The target is a PTS system protein from Bacillaceae, possibly a single domain of it.

Target sequence: MKNILLACSSGMSTSLLVTKMEEVAKEQGIEVNIWAVGQDKAQTEMEKADVLLIGPQMRFMKKKFEKMASEYNLPLDVIDPVAYGRVDGKAVLNKALELIGD

Starting antibody Fv, with its heavy chain (HC) and light chain (LC) each numbered sequentially: VH: EVQLQQSGPGLVKPSQTLSLTCAISGDSIDKRGVNWNWIRQSPSRGLEWLGRTLYSSDWLNDYAVSVKSRITINPDTSKNQFSLQLNSVTPEDTAVYYCARKGRSRKKGGGARSFDVWGQGTMVTVSS VL: QAVVTQPASVSGSPGQSITISCTGTSSDVGGLNFVSWYQQHPGKAPKLIIYEVSKRPSGISYRFSGSKSGNTASLTISGLQAEDEANYYCSSLPSTGSFGGGTKVTVL

Co-folded model of the target and the binder:
Amino acid sequence: MKNILLACSSGMSTSLLVTKMEEVAKEQGIEVNIWAVGQDKAQTEMEKADVLLIGPQMRFMKKKFEKMASEYNLPLDVIDPVAYGRVDGKAVLNKALELIGD
Amino acid sequence: EVQLQQSGPGLVKPSQTLSLTCAISGDSIDKRGVNWNWIRQSPSRGLEWLGRTLYSSDWLNDYAVSVKSRITINPDTSKNQFSLQLNSVTPEDTAVYYCARKGRSRKKGGGARSFDVWGQGTMVTVSS
Amino acid sequence: QAVVTQPASVSGSPGQSITISCTGTSSDVGGLNFVSWYQQHPGKAPKLIIYEVSKRPSGISYRFSGSKSGNTASLTISGLQAEDEANYYCSSLPSTGSFGGGTKVTVL
């Protein structure tokens, strides 16, 4: 089970991205748990995660999240804005898996 | 195989700066989700974490409160190594100093979120 | 900042099982699954033997096992051997690098 946390604003684009990522994971035979939280809940959810992906709209939070995530040794990056806008579940999932590593 | 090789002098005079280097082979110092640590050990205090450096979009450093006014840890990506500088040392800084990686591997047999690779240790004596 | 507590020493005879405790709080040992254990022989660097409460890195004997209950993690060494005589340290997240005070294991 790979736990993938998204720090994004909630909405149809985020929900659709999660769905597309789950579809790709199923096709690849990878067990995933993917959820999204807003800025206020990100820190409390980090302990459950294997990777944090930051929505492009929250890019300004990257350094703050890096500091929080370092306590949990949690890898993170900002989602590529092109992949986010295209709802490219494969690109975003692959980035998450690359960051988890191994 | 990831290995950490320490170097630096083992004798430092009081009030001077302790300076050590840890060279990394088999991994990259800028690998995301991994952090690079200095830990020291003395009979009176046991294992004591001093600080770390890690790369995400930029370099992030965290230092133990007990030393934060005197410590600097610098990454050097061109040499794939990181250093420890501890200013204004006293005999209480006499210890064995270790560098260590805190890894992220969740694969079977890994060491995620733990100090999974250690340098060989450097005995540093602070004495006139 | 998490602080974990270990007994100073534990002893046992060859072939016996011993257990070393690591007591923290509900916000670290109790609430998270990130307890690690390190073995250190004299003059050597520490060696990771247990991570994430109960997992063994490659090359670590099945005689070493980890568990937790409430706010206390435990390292159990079964089939105690002379080579197990060493110092043992625990650590837990979310503290950045806090270690217990260490436990000296003596094989009688």

All structures and binding effects described here come from computation, and none has been measured.

## Mutant 1

Problem: What does HC R32→W, in CDR-H1, do to the starting design, our first template?

Solution: The edit is computed to be unfavorable. It trades a flexible cation for a bulky aromatic ring, but neither version has a reliable pose, so contacts cannot explain the loss.

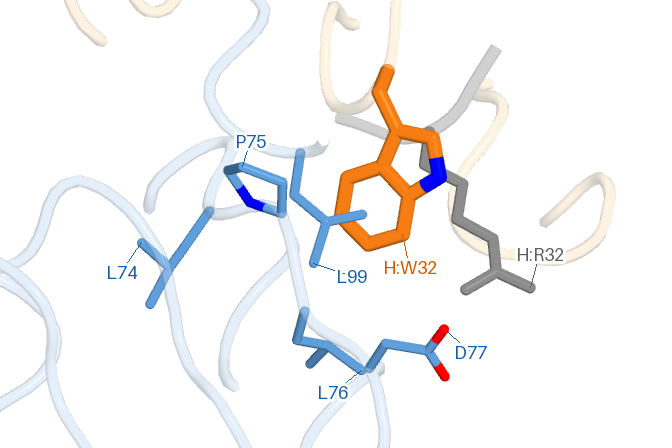
HC R32→W near target L74, P75 and L99, with the old side chain gray, the new one orange and target residues blue. The close-ups each come from a single predicted structure, whose polar contacts are dashed; some don't hold up in repeat predictions, and the text doesn't count them.

## Mutant 2

Problem: Does LC P94→L, in CDR-L3, change anything?

Solution: The computed effect is neutral. Leucine frees the backbone from proline's ring, yet the antibody's placement stays uncertain.

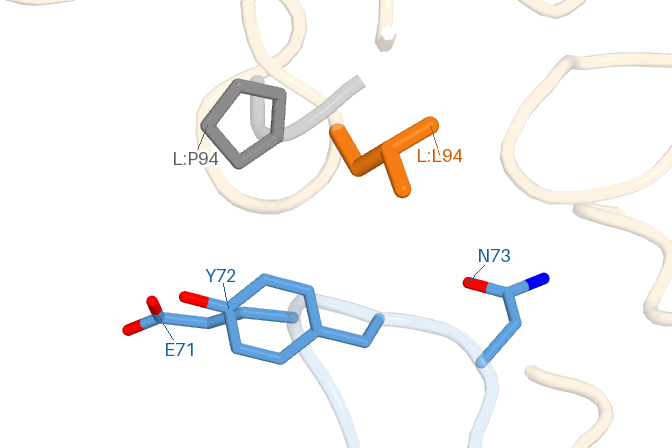
LC P94→L near target E71, Y72 and N73.

## Mutant 3

Problem: How does HC G33→T in CDR-H1 fare with HC S57→N and D58→S in CDR-H2?

Solution: Together they are computed to be unfavorable. The mutant adds bulk and removes a negative charge, but with no dependable pose and no separate tests, the cause is unknown.

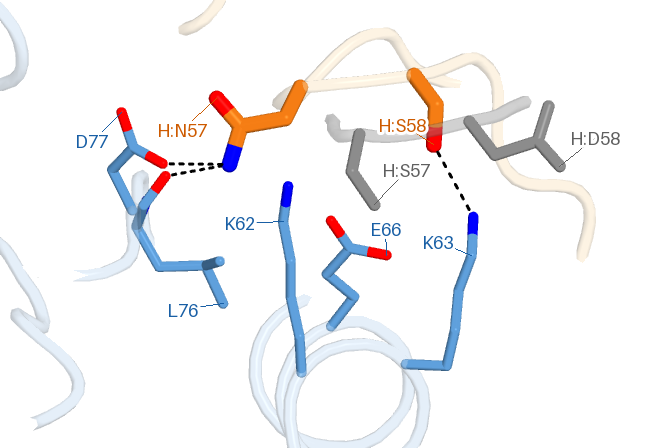
HC S57→N and D58→S near target K62, K63 and E66.

## Mutant 4

Problem: What follows from LC G31→S, in CDR-L1?

Solution: This edit is computed to be neutral. A small hydroxyl side chain leaves the docking unresolved.

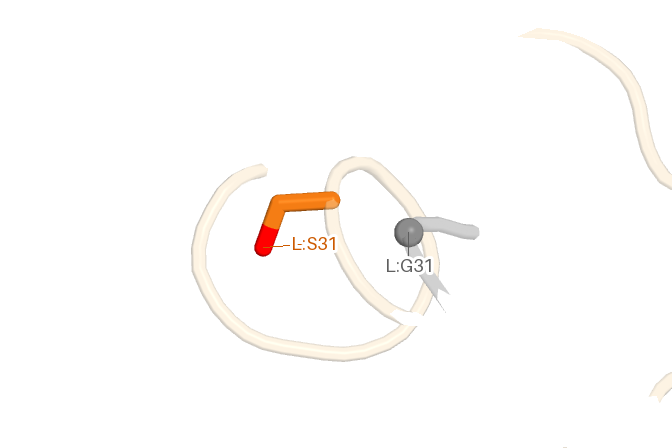
LC G31→S, with no target residue close enough to draw.

## Mutant 5

Problem: What happens when HC R32→Q, S57→I and R113→K, spanning the HC CDRs, come together?

Solution: The combination is computed to be unfavorable. It removes a charge, makes a polar position hydrophobic and exchanges one cation for another. The pose is still uncertain, and no edit can be singled out.

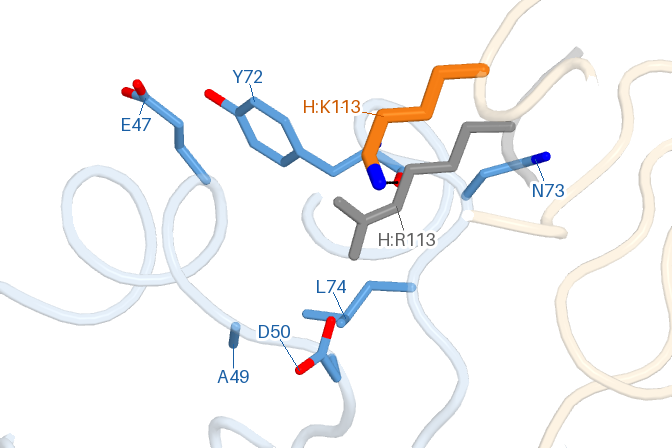
HC R113→K near target E47, D50, Y72 and N73.

## Mutant 6

Problem: How does HC S57→D do on its own?

Solution: Aspartate is computed to be unfavorable here. It puts a second acid beside HC D58, though without a trustworthy pose any link to the target is guesswork. The starting design remains the template.

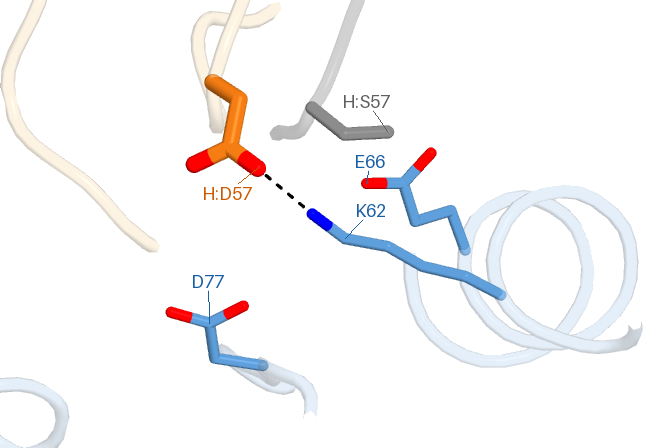
HC S57→D near target K62, E66 and D77.

## Mutant 7

Problem: What is the effect of LC G30→R, in CDR-L1?

Solution: The edit is computed to be favorable and enters the template. A credible pose now appears, with the arginine grazing target T44 and E47. A long cation may suit this acidic part of the helix, although such light contact hardly explains the whole change.

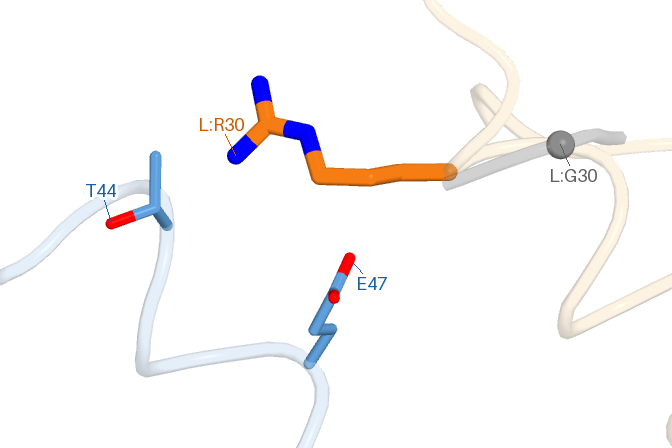
LC G30→R near target T44 and E47, with the old binder laid onto the new pose.

## Mutant 8

Problem: Does removing a methyl group through LC T96→S, in CDR-L3, matter?

Solution: The change is computed to be favorable, and the template takes it up. Neither residue keeps a lasting contact with the target, so the benefit may be indirect, perhaps through loop shape.

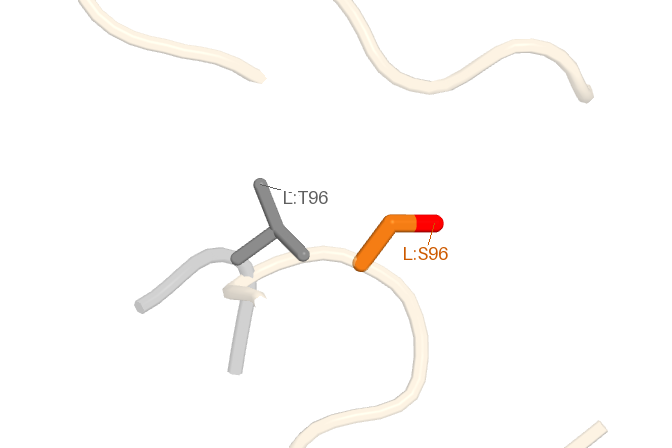
LC T96→S, with no target residue within drawing range.

## Mutant 9

Problem: What comes of combining HC G33→W, HC R104→K in CDR-H3 and LC S95→R in CDR-L3?

Solution: This set is computed to be unfavorable. Tryptophan rests against target E66, L74, P75 and L76, but glycine's backbone hydrogen bond to target N73 is gone. HC R104 lay against target N73 and P75 and bonded to the I100 backbone, whereas lysine only brushes L99 and I100. LC position 95 loses its hydrogen bonds to target E71.

Elsewhere, HC N35, R52 and S57 lose polar links to target S70, E71 and K62, respectively. The added packing apparently cannot repay these losses, but the blame cannot be divided among the edits.

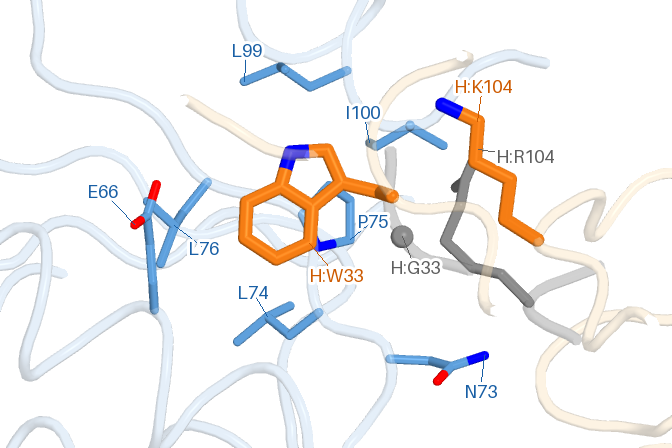
HC G33→W and R104→K near target E66, N73, P75 and I100.

## Mutant 10

Problem: How does the template respond to HC L60→K, in CDR-H2?

Solution: The edit is computed to be strongly unfavorable. Leucine lay against target E66, and with lysine the model no longer settles on a pose. Pairing with that glutamate might seem attractive, but target K62, K63 and K67 are nearby. Charge repulsion and lost nonpolar packing are both plausible causes.

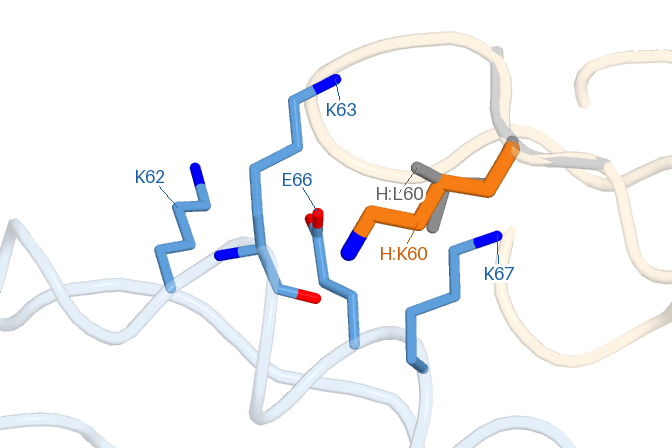
HC L60→K near target K62, K63, E66 and K67, with the mutant laid onto the earlier pose.

## Mutant 11

Problem: What does an aromatic ring bring through LC N33→F, in CDR-L1?

Solution: Phenylalanine is computed to be unfavorable. It presses against target E47, which asparagine only skimmed. More contact need not help, and a large nonpolar ring is probably a poor neighbor for this carboxylate.

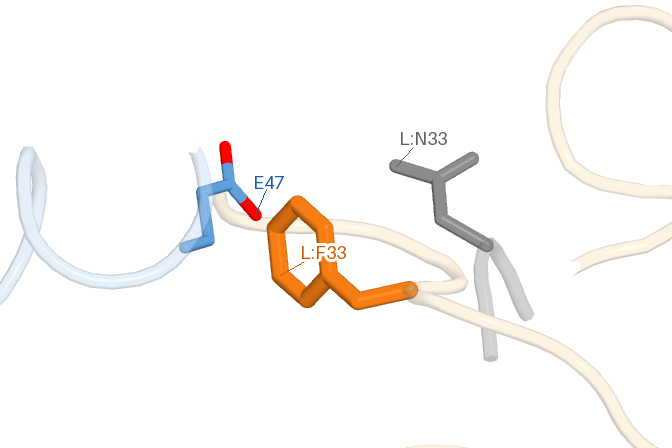
LC N33→F beside target E47.

## Mutant 12

Problem: What happens when HC R104→S shortens this CDR-H3 side chain?

Solution: The computed result is neutral, so the template keeps arginine. Serine gives up the packing on target N73 and P75 and the bond to the I100 backbone, retaining only a faint touch on N73. Meanwhile HC R32 settles against target L99, and HC R106 bonds to the target M1 backbone while approaching the like-charged K2. These shifts may offset the loss.

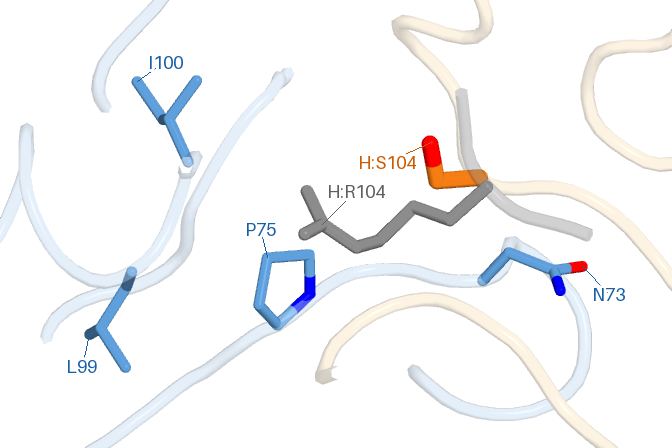
HC R104→S near target N73, P75, L99 and I100.

## Mutant 13

Problem: What does one extra carbon do in HC V34→I, in CDR-H1?

Solution: It is computed to be unfavorable. Both residues make only marginal contact with target N73, but neighboring HC N35 loses its hydrogen bond to the target S70 backbone. The extra bulk may nudge the loop out of position.

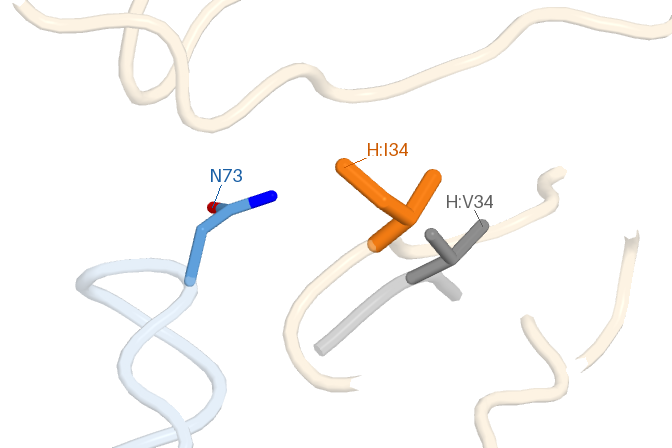
HC V34→I beside target N73.

## Mutant 14

Problem: How does HC G33→V fare alone?

Solution: Valine is computed to be favorable and joins the template. It keeps glycine's backbone hydrogen bond to target N73 and adds packing against N73, L74 and P75. HC R32 also gains contact with target P75 and L99, and HC K102 bonds to the target E71 backbone.

In exchange, HC N35 and G103 lose bonds to target S70 and N73, and HC S56 loses packing on target E66. A compact hydrophobic group seems to fit this target loop. The earlier threonine and tryptophan came with other edits, so they are not clean comparisons.

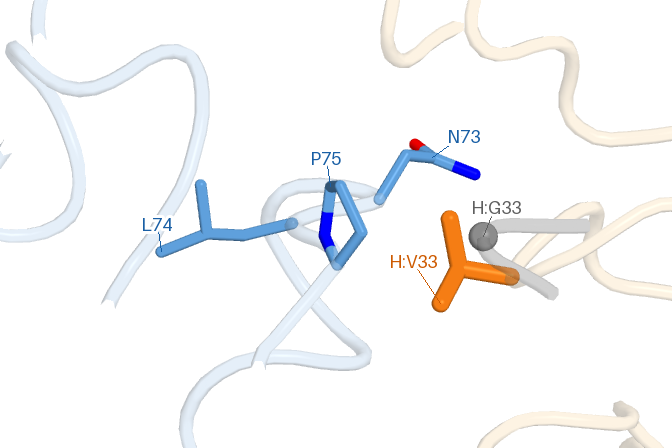
HC G33→V against target N73, L74 and P75.

## Mutant 15

Problem: What is the joint effect of HC L54→V in CDR-H2, HC R106→P in CDR-H3 and LC N33→G?

Solution: The group is computed to be favorable and is carried forward. Valine preserves leucine's packing on target S70. Proline abandons arginine's bond to the target A49 backbone and its salt bridge with D50, making no stable contact itself. Glycine only grazes target E47, to which asparagine was hydrogen-bonded in this template.

Elsewhere, HC N35 regains the target S70 backbone, HC R52 bonds to the target K67 backbone, and HC R113 packs against target N73. HC R52 and K102 lose salt bridges with target E71, and HC R32 leaves target P75. Smaller side chains may let the loops reseat, but no single edit can claim the gain.

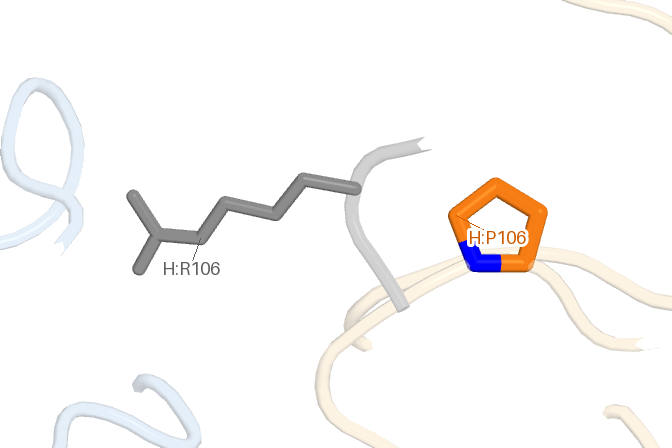
HC R106→P, with the old binder laid onto the new pose and no target residue near enough to draw.

## What the target wants

The best design is mutant 15, which has a confidently modelled interface and is computed to be far more favorable than the start. It carries HC G33→V, L54→V and R106→P, with LC G30→R, N33→G and T96→S.

Final sequence: VH: EVQLQQSGPGLVKPSQTLSLTCAISGDSIDKRVVNWNWIRQSPSRGLEWLGRTVYSSDWLNDYAVSVKSRITINPDTSKNQFSLQLNSVTPEDTAVYYCARKGRSPKKGGGARSFDVWGQGTMVTVSS VL: QAVVTQPASVSGSPGQSITISCTGTSSDVRGLGFVSWYQQHPGKAPKLIIYEVSKRPSGISYRFSGSKSGNTASLTISGLQAEDEANYYCSSLPSSGSFGGGTKVTVL

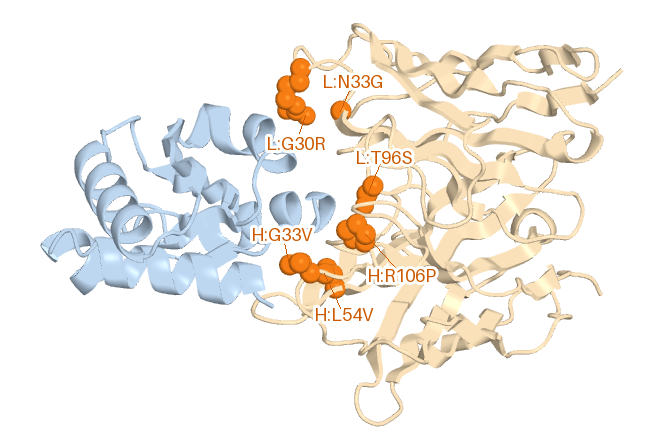
The final complex, with the target pale blue, the binder pale orange and side chains that differ from the start as orange spheres.

The predictions favor a binder that covers the target helix from E66 to Y72 and the loop that follows. On that loop, they favor a compact hydrophobic residue at HC 33, packing on target N73, L74 and P75 while its backbone bonds to N73. HC R104 also reaches this area, but serine does about as well.

Along the helix, target E66 takes hydrogen bonds from HC S56 and S57 and nonpolar packing from HC L60. Target K67 forms a salt bridge with framework HC D62, and target Y72 meets the hydrophobic LC L93 and P94. The donors HC N35, R52 and K102 bond to backbone at target S70, K67 and E71, respectively. These roles come mostly from the modelled structure, without individual tests.

Around target T44 and E47, the predictions favor arginine at LC 30, with HC R113 and LC F34 also holding E47. Away from the contacts, they prefer serine to threonine at LC 96.

Above all, they argue against lysine at HC 60. They also disfavor phenylalanine at LC 33, isoleucine at HC 34 and, on evidence lacking a reliable pose, tryptophan at HC 32 and aspartate at HC 57.